User: The target is a NERD domain-containing protein from Gemmata.

Target sequence: MKADNHYEVAFDAFLRARGCAVVPVVESRRSYLDTSEVKSPDFLTLAPAGAKLVIDVKGRKFPGAGKGGTPRRSWQNWCELEDVESLARWSDRLGDGFQGVLAFVYDVALQFELPPCTPDVFAFRGHVFLFRGVPVGEYRRHMRTRSPRWRTVHLPSADFRRLVKPITHFLAPAGAKAEELLTGSTG

Starting nanobody, numbered sequentially along the chain: QVQLVETGGGLVQPGGSLKLSCAASGSTSSIFLRGWYRQAPGKQRELVATMYNSGRTYSEDSVKGRFTISRDNAKNTVYLQMNSLKPEDTAVYYCNALLEFSPEGFYWGQGTQVTVSS

Structure prediction before any mutation:
């Protein structure tokens, strides 16, 4: 049995604390979109402002494990190819304004200093989480093969920096997000 | 609305001491992490010291042995005791806090000026 995924538990808590309705997708009810079995996303989410998201969570430690015990100080963004394709199919078939988002949930080492005013930082159950997202369509457009053997993909660093957003970007109306950036509000 | 207010800044001679205070008010849950940062003119804001709810602390090398972070949980207040002050310690000092379960991230104070000069 897979234990509760602490990345998913923290992300769920964050969304609910932001006033979102969060619907975990039940694993035993894998959806058949078209005549094919499609891997289920982790969450359906309705934001208070009306944004509708279908979300797959990618939990990563930061810094990651590096070769020779040296910590890896990159914000890892790799995904299983199947997860990306399935989320894209879910987004397409749901329609109705649902946006597919790959949510990168970083468990940040407590000794690591985040830059001032880093948005979407969340203290939960003794961990510091950082939440970021990439629209699945943009991820698919720019992804490169990471490992053919393990069937993983990733975004090159320049593309990730350009495309990644704080997760709250996807929850807010466009006008509210712009105002938040201009006023320097936290989040 | 959570507010952080720094006090205790001022003008002090080299070798002197100051104790900064940062009081948190408003609807506060358990504070997970609090810290002191400083920003000198023309420089980026830098970490000075942090304290986690466990009591574990971290201090930057440039202030180790001279600055001590402490707290009074009953007053929701964090302190920075600054000893053996040097002119290069001159900066605006800011406190911040990360509250457990708060989706708002870090809260910041308005800052307090510390000037070390003869």
């Amino acid at each position: 049995m897979k234990a509760d995924n602490h990345y998913e538990v923290a992300f769920d808590a964050f969304l609910r604390a932001r006033g979102c309705a969060v619907v975990p997708v039940v694993e035993s009810r894998r959806s058949y979109l078209d005549t094919s079995e499609v891997k289920s996303p982790d969450f359906l989410t309705l934001a208070p402002a009306g944004a509708k998201l279908v979300i797959d969570v990618k939990g990563r430690k930061f810094p990651g494990a590096g070769k020779g015990g040296t910590p890896r100080r990159s914000w890892q963004n790799w995904c299983e190819l199947e997860d990306v394709e399935s989320l894209a199919r879910w987004s397409d078939r749901l329609g109705d304004g649902f946006q597919g988002v790959l949510a990168f949930v970083y468990d940040v080492a407590l000794q690591f200093e985040l830059p001032p005013c880093t948005p979407d930082v969340f203290a939960f159950r003794g961990h510091v989480f950082l939440f970021r997202g990439v629209p699945v369509g943009e991820y698919r457009r720019h992804m490169r093969t990471r490992s053919p053997r393990w069937r993983t993909v990733h975004l090159p660093s320049a593309d990730f920096r350009r495309l990644v957003k704080p997760i709250t970007h996807f929850l807010a109306p466009a006008g509210a997000k712009a105002e938040e950036l201009l006023t320097g509000s936290t989040g | 609305q959570v507010q952080l207010v720094e006090t205790g800044g001022g003008l002090v001679q080299p070798g002197g001491s100051l104790k900064l205070s940062c009081a948190a008010s408003g609807s506060t849950s358990s504070i997970f992490l609090r810290g002191w940062y400083r920003q000198a003119p023309g420089k980026q804001r830098e970490l000075v010291a942090t304290m986690y709810n466990s009591g574990r602390t971290y201090s930057e090398d440039s202030v180790k042995g001279r600055f001590t972070i402490s707290r009074d949980n009953a007053k929701n207040t964090v302190y920075l005791q600054m000893n053996s002050l040097k002119p290069e310690d001159t900066a605006v000092y800011y406190c911040n806090a990360l509250l457990e379960f708060s989706p708002e991230g870090f809260y910041w104070g308005q800052g307090t000026q510390v000037t070390v000069s003869s």

All structures and outcomes here are computed, with no affinities measured.

Does the binder bind the target better with S102D in CDR3?

Expert: No, it is predicted to bind far worse. S102 only grazes the target's V121 and F122, and with aspartate the model finds no convincing bound arrangement. So light a contact does not explain the loss.

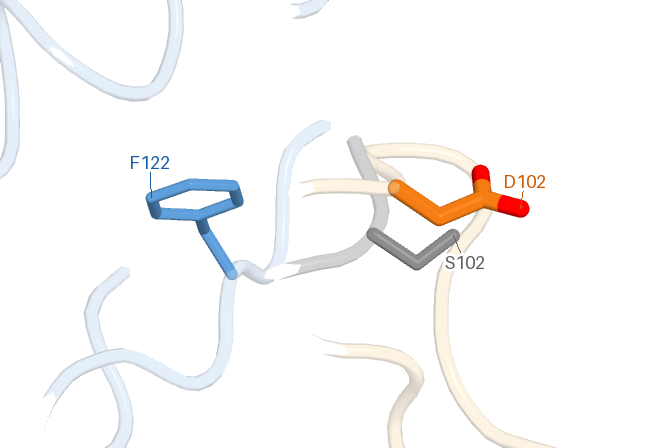
S102D beside target F122, with the old side chain gray, the new one orange and target residues blue. Only one of the repeated predictions is pictured each time, with dashes for its possible hydrogen bonds; only those that persist from model to model count as bonds in the text.

User: I'd welcome your opinion on whether L98I in CDR3 pushes affinity up or down.

Expert: Down sharply, in the prediction. L98 rests against V121, A123 and V128, a hydrophobic patch on the target's strands, while the variant has no reliable placement. Isoleucine is equally greasy but branches nearer the backbone, so shape probably matters here.

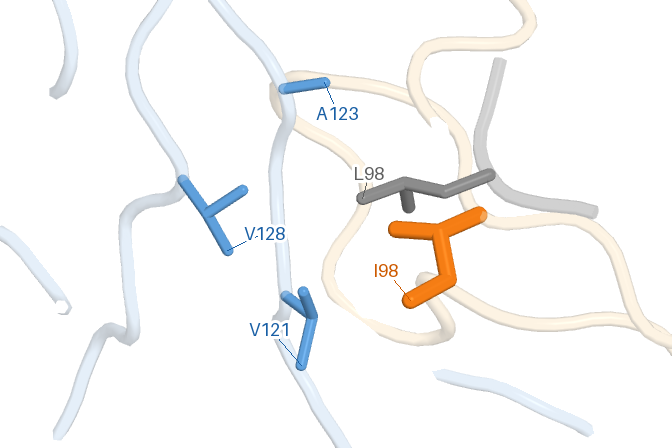
L98I laid onto the earlier design's pose, with target V121, A123 and V128.

User: Is it true that Y58R in CDR2 would leave binding unaffected?

Expert: No, predicted binding rises, and this variant becomes the running best. Y58 has no lasting target contact, whereas arginine's long, positive side chain forms a salt bridge with the target's E113, which plausibly helps. The binder's Y37 and F106 also gain contact with target P116.

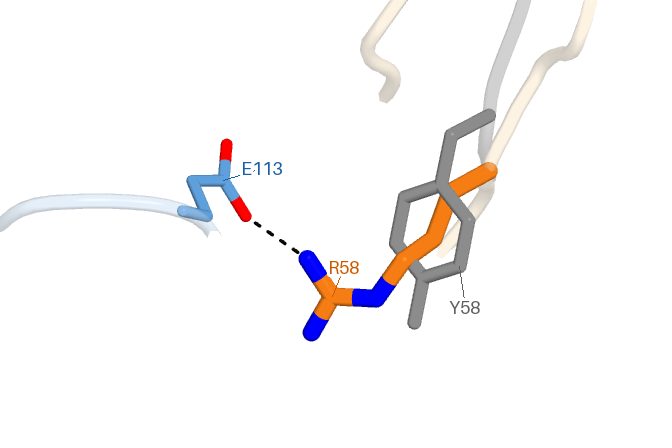
Y58R with target E113.

User: Does adding N53S in CDR2 make it bind better?

Expert: No, modelled binding is worse, so N53 stays. Neither residue touches the target steadily. The binder's R58 gains a hydrogen bond to the backbone of target Q111 while its F106 leaves target P116, but these shifts offer no clear explanation.

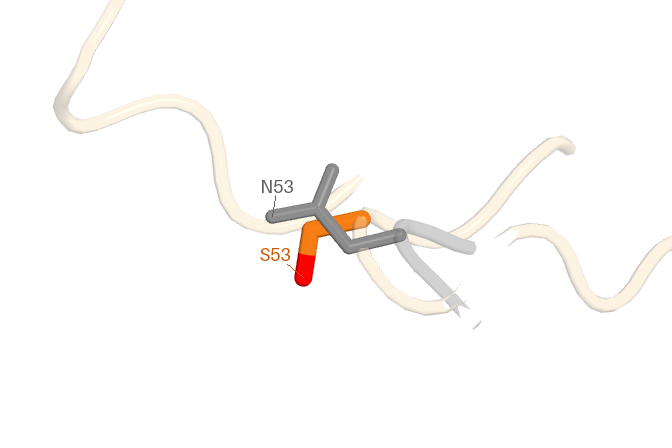
N53S, with the old binder laid onto the new pose and no target residue close enough to draw.

User: Do Y52W and R58I together, both in CDR2, push affinity up or down?

Expert: Far down, by prediction. In the running best, Y52 lies against the target's L110 and Q111, and R58 pairs with its E113. The variant cannot be placed with confidence. Tryptophan may be too bulky, and isoleucine cannot form a salt bridge, but their effects cannot be separated.

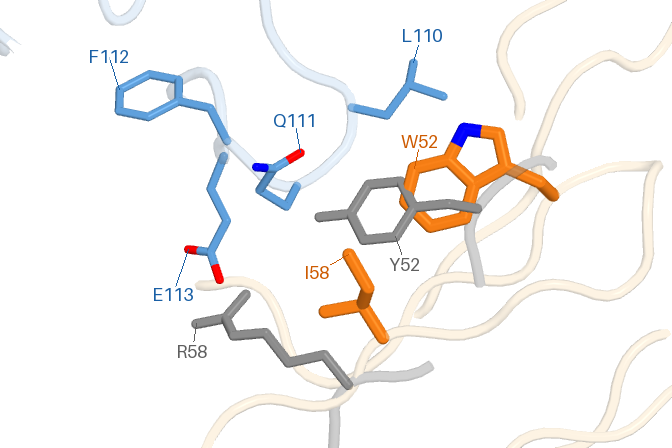
Y52W and R58I with target L110, Q111, F112 and E113.

User: Would F101G with S102D in CDR3 leave binding unaffected?

Expert: No, computed binding improves, and both substitutions enter the running best. G101 keeps the backbone-to-backbone hydrogen bond with target A123 but gives up the ring's contact with target F124, which the binder's E100 now touches. D102 only brushes the target, while the binder's E104 gains a salt bridge with target R18.

S102D alone was very damaging in the starting design, so context matters. Glycine may let the loop accommodate aspartate, though F101G is not tested alone.

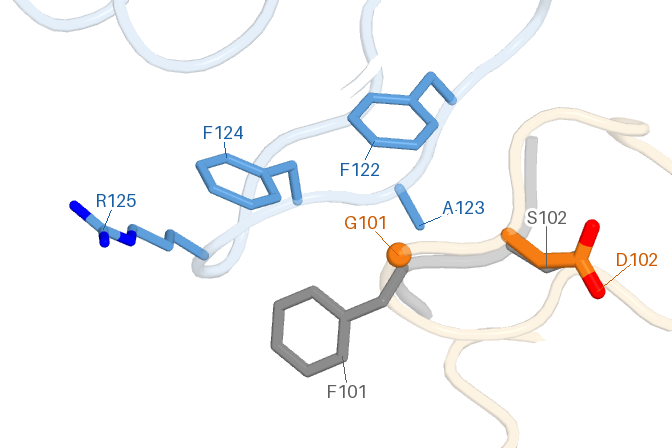
F101G and S102D with target F122, A123, F124 and R125.

User: Is binding better with E100Y and G105I, also in CDR3?

Expert: No, it is expected to be far worse, and the running best stands. E100 lies against target F124 and hydrogen-bonds to the backbone of target R125, while G105 skims target V121. With both enlarged, no credible complex emerges, and either substitution could be responsible.

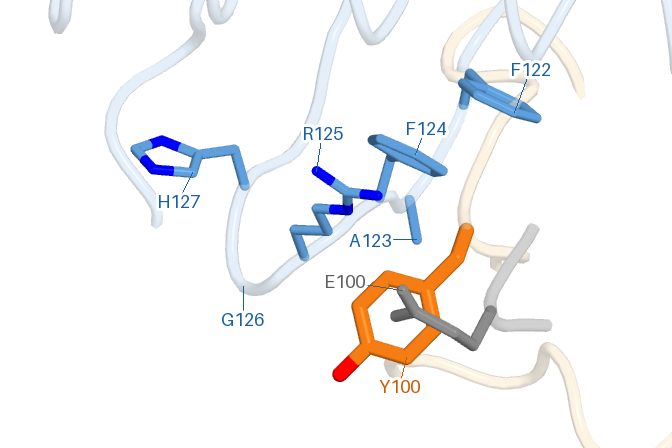
E100Y laid onto the earlier design's pose, with target residues F122 through H127.

User: Which way does affinity move with Y52I in CDR2 and G101L in CDR3?

Expert: Down, the prediction says, so neither is kept. Y52 nestles against target L110 and hydrogen-bonds to its backbone; isoleucine, lacking the hydroxyl, hardly reaches it. L101 keeps the backbone bond to target A123 and adds contact with target F124, and the binder's R45 gains contact with target P116. The cost could be the lost tyrosine contacts or reduced loop freedom.

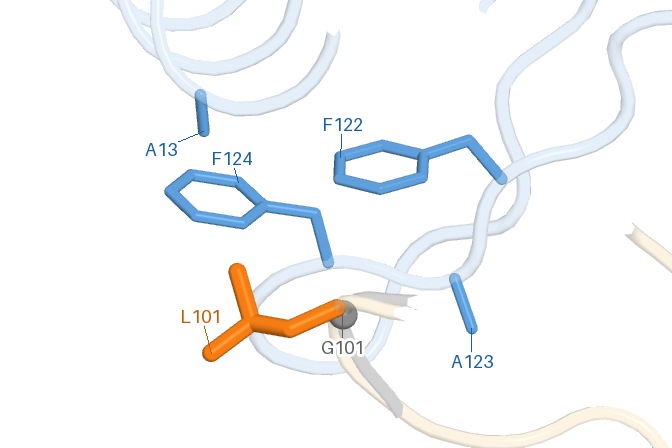
G101L with target A13, F122, A123 and F124.

User: Is it true that R34M in CDR1 would make no difference to binding?

Expert: No, binding is predicted to rise, making this the running best. Neither residue holds a steady target contact, so the effect seems indirect. In the binder's framework, R45 regains contact with target P116, and L47 regains a backbone hydrogen bond to target E113. Replacing a charge with a neutral side chain may help that face settle.

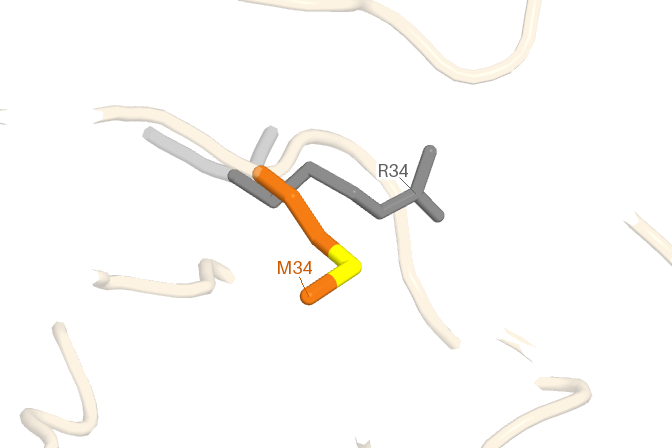
R34M, with no target residue close enough to draw.

User: Does it bind better with E100Y alone?

Expert: No, far worse in the model. In place of glutamate's contacts with target F124 and the R125 backbone, there is again no dependable bound arrangement. This substitution suffices for a large loss, so the earlier pair says little about G105I.

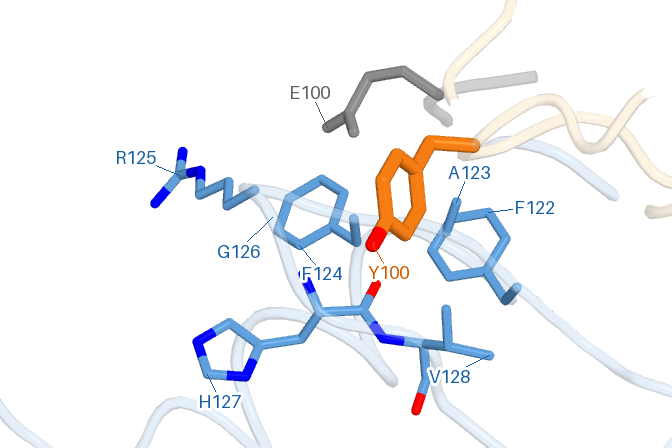
E100Y laid onto the earlier design's pose, with target residues F122 through V128.

User: And does E100G push affinity up or down?

Expert: Steeply down, as computed. Glycine loses the contacts with target F124 and R125 and merely grazes target A123, and the binder's L47 loses its bond to target E113. Since both larger and smaller residues fare badly, glutamate's particular reach and hydrogen bonding probably matter. E100 stays.

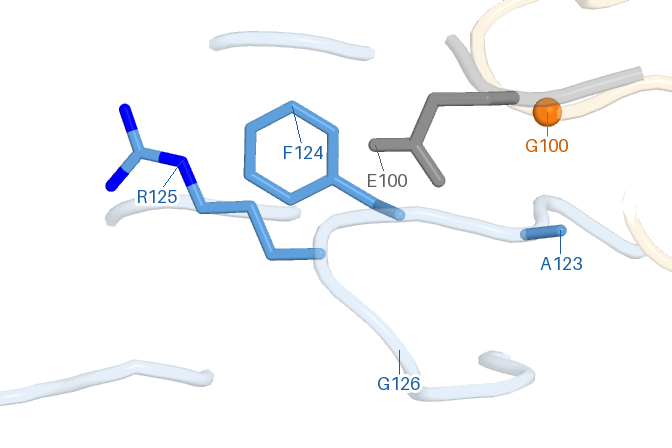
E100G with target A123, F124, R125 and G126.

User: Would E104A in CDR3 leave binding unaffected?

Expert: Yes, predicted binding is essentially unaffected, and the running best keeps E104. Alanine trades the salt bridge with R18, on a target helix, for a faint touch. The binder's Y52 and R58 also lose packing against target L110 and Q111, respectively. The bridge seems dispensable, perhaps because water competes for both charges.

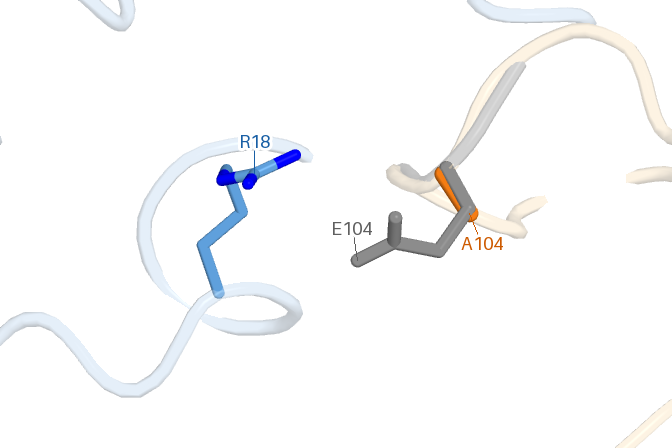
E104A with target R18.

User: Does F32G in CDR1 give better binding?

Expert: No, the prediction is worse, so F32 stays. Its ring spans the target's L110, A123, G126 and V128, and glycine holds none of them. The binder's L33 moves against target V128 and its Y52 against target Q111, but Y52 loses its hydrogen bond, and the binder's R45 and L47 lose interactions too. A large hydrophobic side chain appears to anchor this patch.

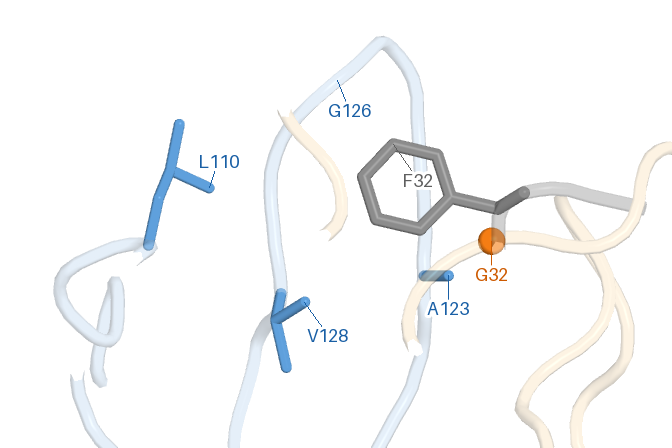
F32G with target L110, A123, G126 and V128.

User: What is your opinion of Y52L in CDR2 with F106Y in CDR3: affinity up or down?

Expert: Neither direction, it seems from the prediction, and neither is carried forward. L52 loses the hydrogen bond to target L110 and only brushes that residue, while Y106 sits against target V121 as phenylalanine does. The Y52 bond therefore looks nonessential, although the substitutions could offset each other.

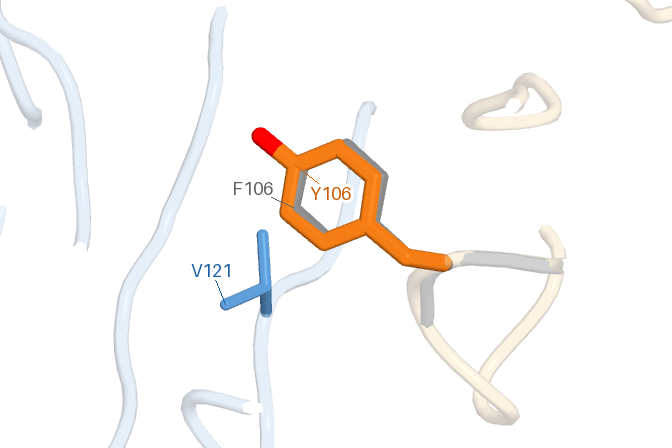
F106Y with target V121.

User: Is it true that R56I in CDR2 would leave binding unchanged?

Expert: Yes, modelled binding is about the same, and R56 remains. Neither side chain engages the target steadily, consistent with a position outside the interface.

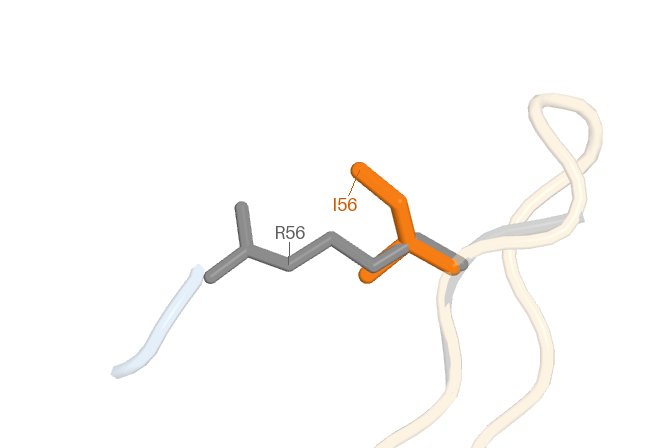
R56I, with no target residue close enough to draw.

User: Does the binder do better with G105Y in CDR3?

Expert: No, its predicted binding is far worse. Where glycine skims target V121, tyrosine contacts the target's P116, C117, T118 and V121 and hydrogen-bonds to its P115 backbone. However, the binder's R45 loses target P116, L47 loses its bond to target E113, and L98 loses target V128. The ring probably wedges the binder out of its established fit.

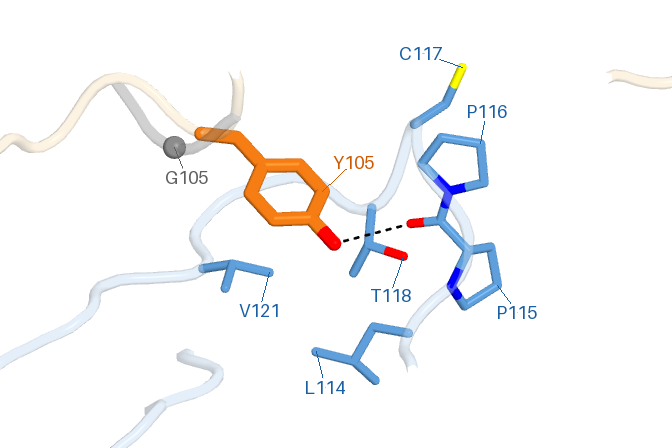
G105Y with target L114, P115, P116, C117, T118 and V121.

User: Which design is best overall, and what does this target want from a binder?

Expert: The best carries R34M, Y58R, F101G and S102D. It is predicted to bind far better than the start, with a confidently modelled interface.

Its sequence is: QVQLVETGGGLVQPGGSLKLSCAASGSTSSIFLMGWYRQAPGKQRELVATMYNSGRTRSEDSVKGRFTISRDNAKNTVYLQMNSLKPEDTAVYYCNALLEGDPEGFYWGQGTQVTVSS

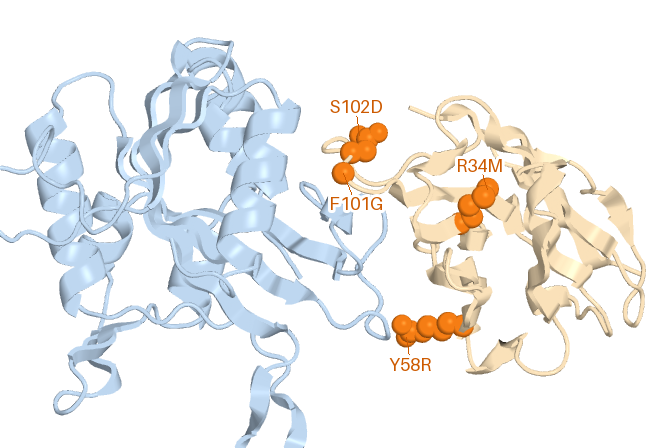
The whole final complex, with the target pale blue, the binder pale orange and side chains that differ from the start as orange spheres.

The predictions favor well-fitted hydrophobic cover for the target's L110, V121, A123 and V128, supplied by the binder's aromatic F32 and F106 and by leucine at 98. They favor glutamate at binder position 100, reaching target F124 and the R125 backbone, followed by G101 and D102 as a pair, with G101 bonded to the backbone of target A123. The binder's P103 meets the target helix at F14, A17 and R18, and its framework Y37, R45 and W108 meet target P116, though no variant tests these residues.

Near the target's L110 to E113 loop, the predictions favor arginine at binder position 58, which first pairs with target E113 and in the best design contacts target Q111 and bonds to its backbone. Binder L47 and Y52 also hold this loop. Away from direct contact, methionine is favored at 34 and asparagine at 53, while 56 and 104 tolerate the substitutions tried.

The predictions argue against removing the binder's ring at 32, isoleucine at 98, tyrosine or glycine at 100, D102 beside F101, and a bulky ring at 105, where new contacts come at the expense of existing ones.